A tyrosine on a strand of the target, primosomal replication protein N from Ferrovum, lay at the centre of this site, with the hydrophobic side chains of a 93-residue minibinder gathered around it. All structures and binding outcomes here were computed, not measured.

Target sequence: MNRNIVVVSGAVVKVEPLRYTPSGLSVIEMILHHRSTQQEVGHEVVTEFEIRVWVAGDMAHRLSTVCVGQRLVCRGFLAPPSRQSRQLVLRANTYQLIEGNRDHESE

Starting binder: GRFYISLKPLFKIFEEHFGREPKSVEEFFERSGEIMLPVLKHFLKKAREEGYEVDDELLEEAKNIEDPYFAMDYVYEKVEDENRIDIYFVPNN

The binder's L7, V25, F29 and P91 surrounded that tyrosine, target Y20, while the binder's second strand ran alongside target R19 to P22. Nearby, binder D81 and D86 formed salt bridges with R83 on a target loop. Each design was built on the best so far, the incumbent, and compared with it.

The first design carried E50K, and predicted binding held. Neither glutamate nor lysine at this position in the binder's second helix kept a steady contact with the target. The starting binder remained the incumbent.

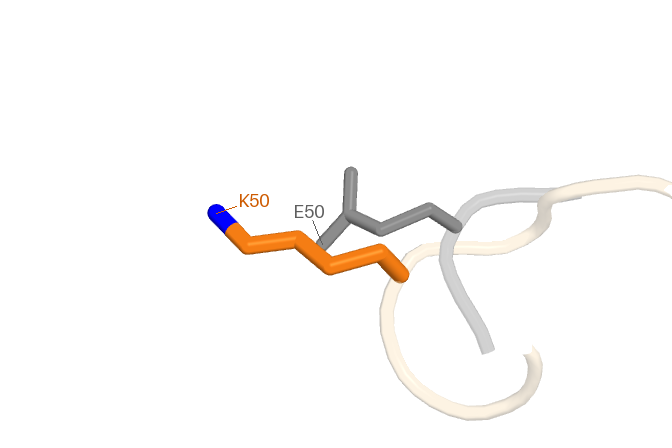
Binder E50K, with the old side chain gray and the new one orange; target residues, blue in close-ups, are too distant to appear. Each close-up shows one of several predicted models, with close polar atoms joined by dashes; only those that persist from model to model count as bonds in the text.

E77D was predicted to be strongly unfavorable for binding and was not kept. Binder E77, in the fourth helix, had no lasting target contact, yet with aspartate there the complex could not be modelled reliably. The contacts did not explain the loss.

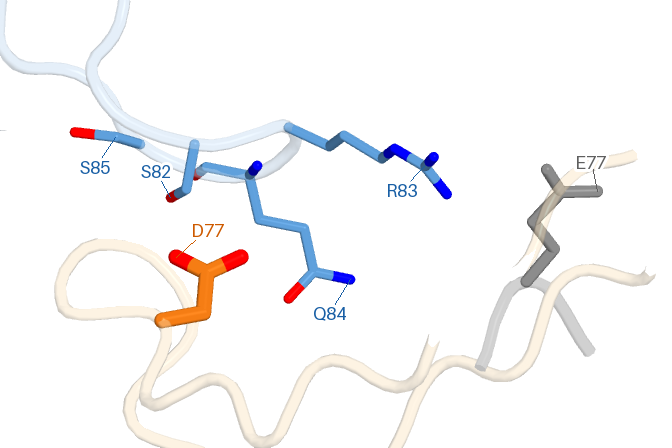
E77D overlaid on the incumbent's pose, with target S82, R83, Q84 and S85.

D81E+D86Q+I87M was expected to leave the binder holding the target less tightly. Binder positions 81 and 86 both gave up their salt bridges to target R83, resting instead against target Q84 and P81, respectively. Methionine at 87 kept the contact with target P22. Lost charge pairing was a plausible cause, though no substitution was isolated, and the set was dropped.

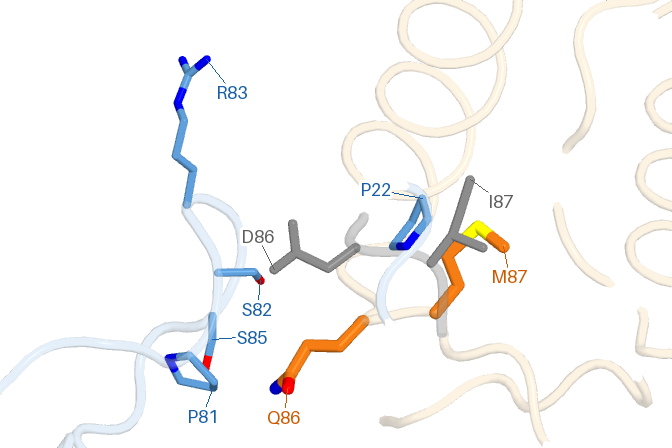
D86Q and I87M, with target P22, P81, S82, R83 and S85.

With N64E, modelled binding stayed about level. This third-helix position did not engage the target with either side chain, and the incumbent stood.

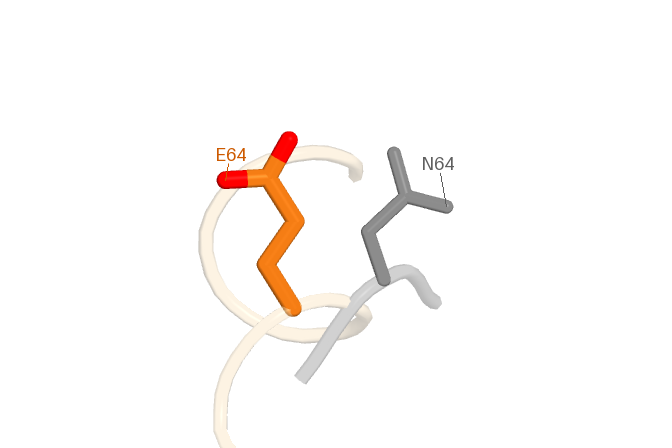
N64E, with no target residue near enough to draw.

L7D was unfavorable for predicted binding and was discarded. Leucine in the binder's first helix had lain against target Y20, whereas the aspartate variant could not be placed with confidence. A charged carboxylate was probably a poor replacement for a hydrophobic surface beside the ring.

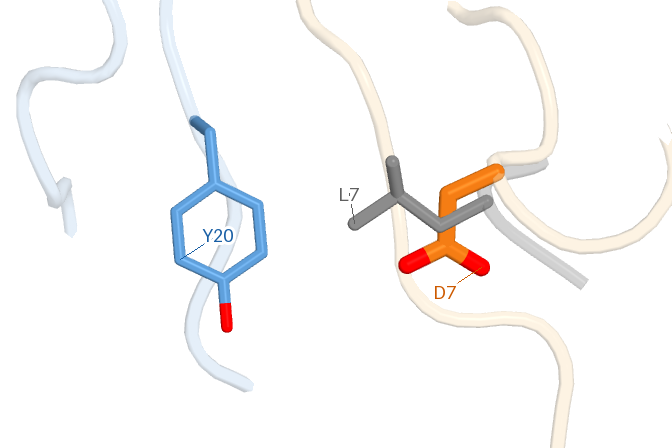
L7D beside target Y20.

E80N+I85M+F89A loosened the predicted hold on the target and was not adopted. Binder F89 had shared a backbone hydrogen bond with target Y20 and covered T21 and P22. Binder E80 had made a backbone hydrogen bond to target R83, which binder I85 only grazed. No dependable pose emerged. Removing the phenyl ring may have mattered, but its effect could not be separated from the others.

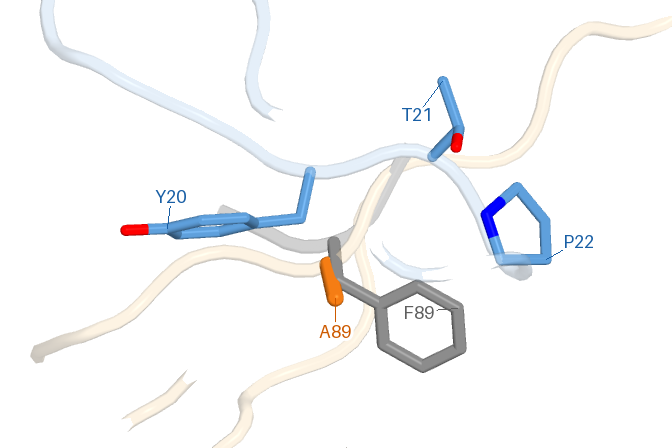
F89A, with target Y20, T21 and P22.

For L7Y+I85V+D86E, computed binding fell sharply, and the incumbent stayed. The design put a larger ring where binder L7 had met target Y20, trimmed a marginal contact at 85, and lengthened an acid that had paired with target R83. Its placement was too uncertain to show which change did the harm.

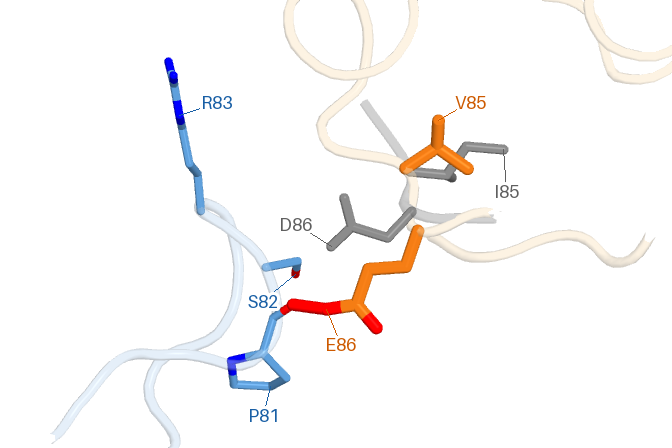
D86E and I85V, with target P81, S82 and R83.

I35V+K45E+R84G was also highly unfavorable for predicted binding and was set aside. Binder I35 and K45, in the second helix, had no stable target partners, while the binder's loop residue R84 had leaned on target Q84. Without a trustworthy model of the new complex, the cause remained open.

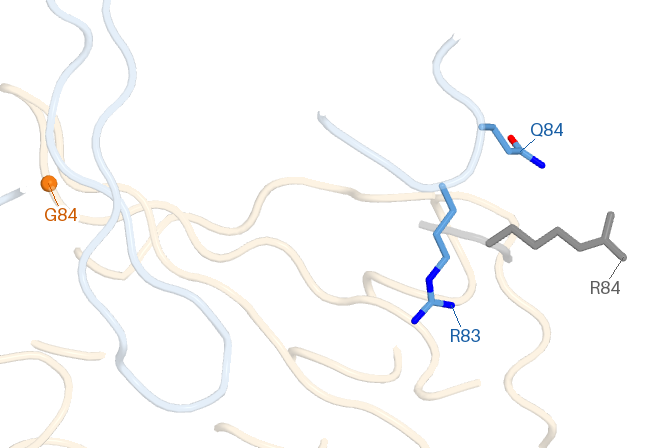
R84G overlaid on the incumbent's pose, with target R83 and Q84.

V25I was expected to leave the binder attached about as tightly as before. Both side chains reached target Y20 from the second helix, suggesting room for an extra carbon but little benefit from it. Valine was retained.

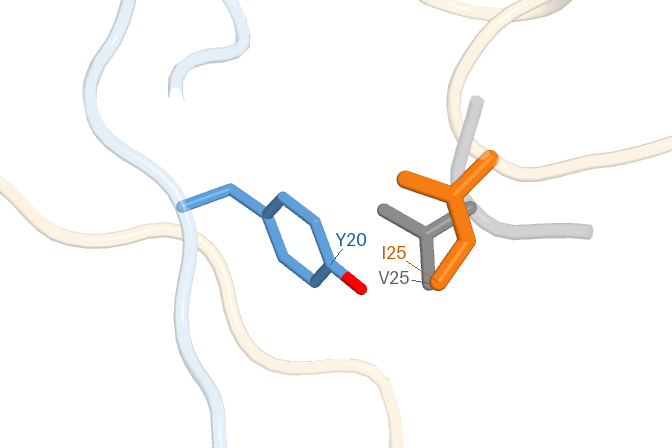
V25I beside target Y20.

In the case of R2Q, predicted binding held, and the incumbent was unchanged. Arginine on the binder's first strand had formed a salt bridge with target E29 and both touched and hydrogen-bonded to target P81, but it also sat near the like charge of target R19. Glutamine only brushed R19 and E29, so lost attraction and relieved repulsion may have cancelled.

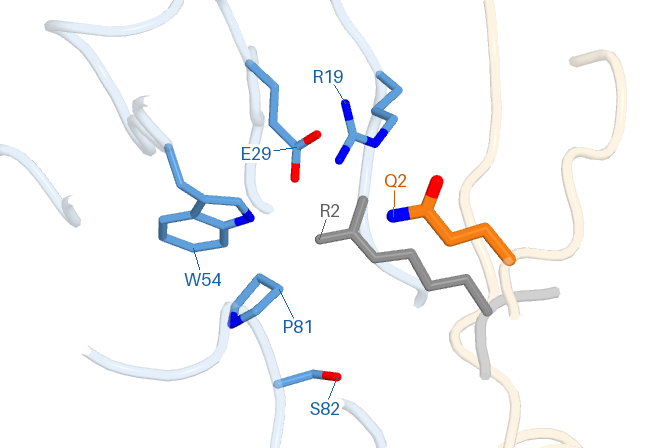
R2Q, with target R19, E29, W54, P81 and S82.

Y76E was computed to be unfavorable for binding and was rejected. This fourth-helix position contacted target P22 both before and after. Aromatic rings stack well against proline, and glutamate probably offered it a poorer surface.

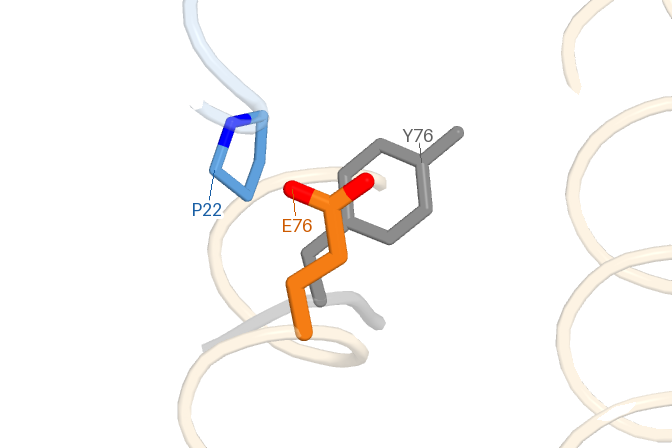
Y76E beside target P22.

E50K+E77D+R84G left the binder gripping more tightly in the prediction, and it became the incumbent. Binder D77 formed a salt bridge with target R83, G84 scarcely reached target Q84, and K50 stayed out of the interface. Binder D81 gained a hydrogen bond to target Q84, and binder D86 gained one to target S82 while settling against Q84. Binder Y88 lost its hydrogen bond to target W54.

Alone, E50K had been neutral and E77D very damaging, and R84G had belonged to a much poorer design, so the gain appeared to depend on the combination. Possibly, removing the binder's arginine let the neighbouring acids fit more closely around the target loop.

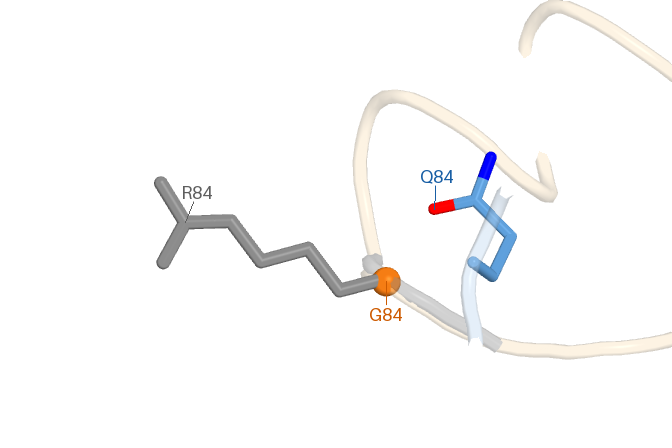
R84G and target Q84, with the previous binder overlaid on the new pose.

With F70E, predicted binding improved, and the substitution was carried forward. Neither side chain at this fourth-helix position made steady contact with the target, so the contacts offered no explanation.

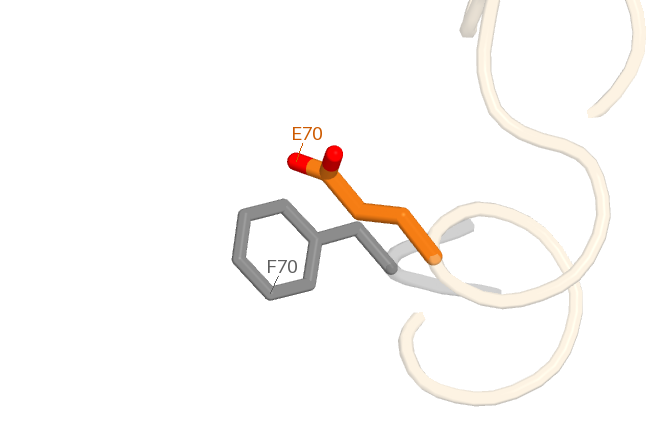
F70E, with no target residue near enough to draw.

F29R+E80Y+Y88W was strongly unfavorable for modelled binding and was not kept. In the incumbent, binder F29 lay against target Y20, P22 and G24, and binder E80 now paired with target R83. Arginine at 29 left Y20 and P22 for target S23 and L25, while tyrosine at 80 traded the salt bridge for contacts with target P81 and S82. Tryptophan at 88 added target Y20 and V27 to the existing R19 and T21 contacts. Elsewhere, binder Y4, D77 and D81 lost their links to target R19, R83 and Q84, respectively. The new contacts apparently could not make up for those lost.

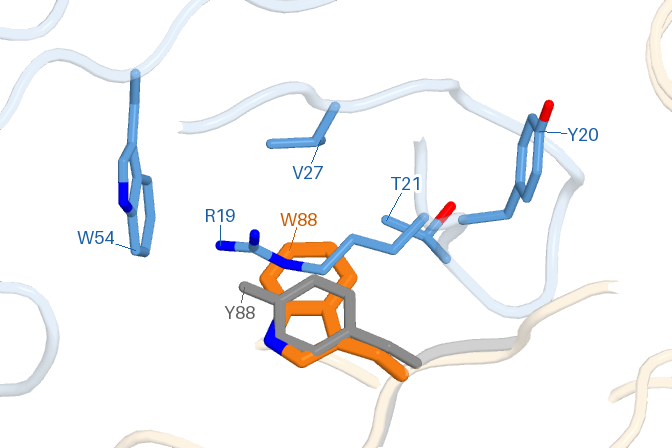
Y88W, with target R19, Y20, T21, V27 and W54.

V90L was predicted to leave binding about as tight, and the incumbent stood. Either side chain at this second-strand position only skimmed target R19. Binder Y4 lost its contact with that arginine at no evident cost.

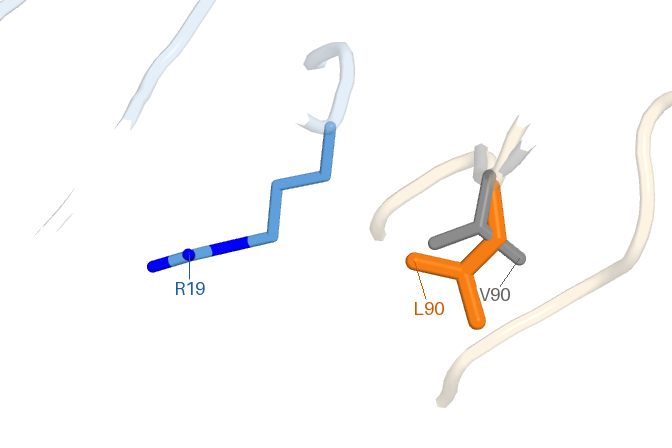
V90L beside target R19.

For E26Y+D81S+Y88W, computed binding worsened, and the set was dropped. Binder position 26 lost a hydrogen bond to target H61, and serine at 81 reached neither target R83 nor Q84. Binder D77 also released R83, D86 came away from Q84, and Y4 left target R19. Tryptophan at 88 again covered more of the target, this time including W54, but the polar losses probably outweighed any benefit.

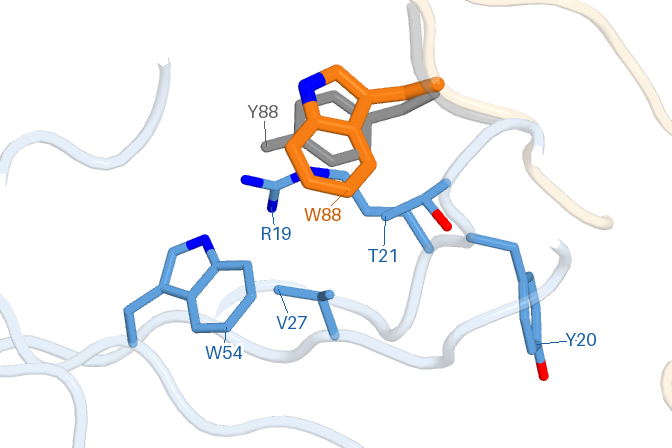
Y88W in this design, with target R19, Y20, T21, V27 and W54.

D86N was predicted to be very unfavorable for binding and was rejected. Aspartate on the binder's second strand had hydrogen-bonded to target S82 and touched Q84; asparagine bonded to the backbone of target P81 instead. Binder D77 and E80 lost their salt bridges to target R83, binder E26 lost target H61, and binder R2 came near the like charge of target R52, although Y88 regained target V27 and W54. Since the two side chains are nearly the same size, the carboxylate seemed to help position the wider interface.

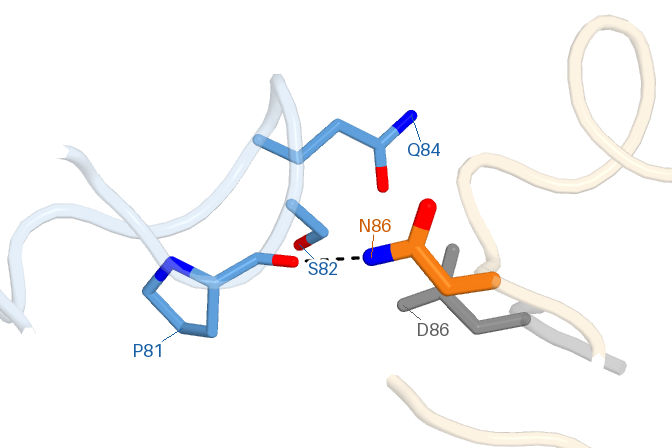
D86N, with target P81, S82 and Q84.

Y76M+E80D+I85V left the binder far less tightly bound in the model and was not adopted. Binder M76 still met target P22, D80 kept the salt bridge to target R83 and added contacts with Q84, and position 85 remained marginal. These contacts did not account for so large a decline.

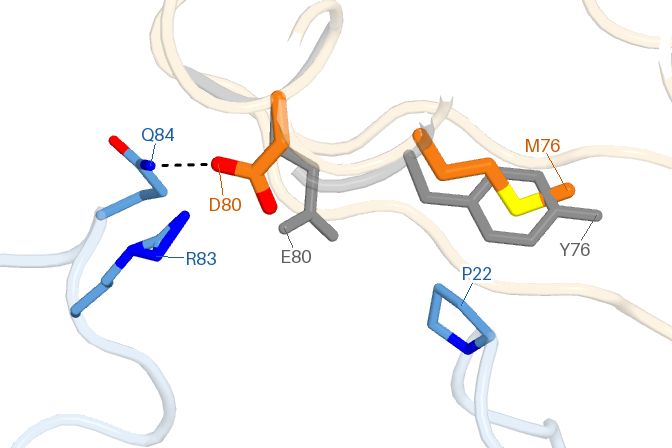
E80D and Y76M, with target P22, R83 and Q84.

The best design overall was E50K+F70E+E77D+R84G, with far better predicted binding than the start and a confidently modelled interface.

Final binder: GRFYISLKPLFKIFEEHFGREPKSVEEFFERSGEIMLPVLKHFLKKAREKGYEVDDELLEEAKNIEDPYEAMDYVYDKVEDENGIDIYFVPNN

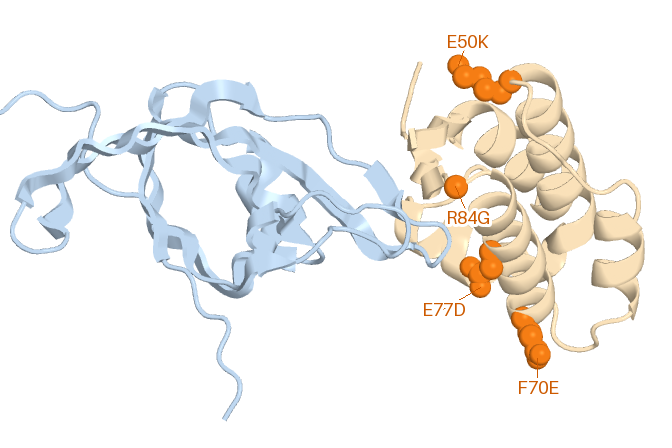
The final complex, with the target pale blue, the binder pale orange and the side chains changed from the start as orange spheres.

The predictions favored a binder that met two different surfaces. Around target Y20 and P22, they favored hydrophobic and aromatic side chains: leucine at binder position 7, valine or isoleucine at 25, and rings at 29, 76 and 89, with the backbone of 89 paired to Y20 and Y88 lying over target R19 and T21. The support for F29 and F89 came only from their contacts and from combined substitutions. Around target S82, R83 and Q84, they favored an acidic cluster of binder D77, E80, D81 and D86, with the clearest evidence for aspartate at 86. D77 was part of a gain only alongside G84 and K50, and E70 helped without a steady contact.

The changes to avoid, by the same predictions, were acids at binder positions 7 and 76, neutralizing the acidic cluster, and giving up its salt bridges in exchange for bulkier packing.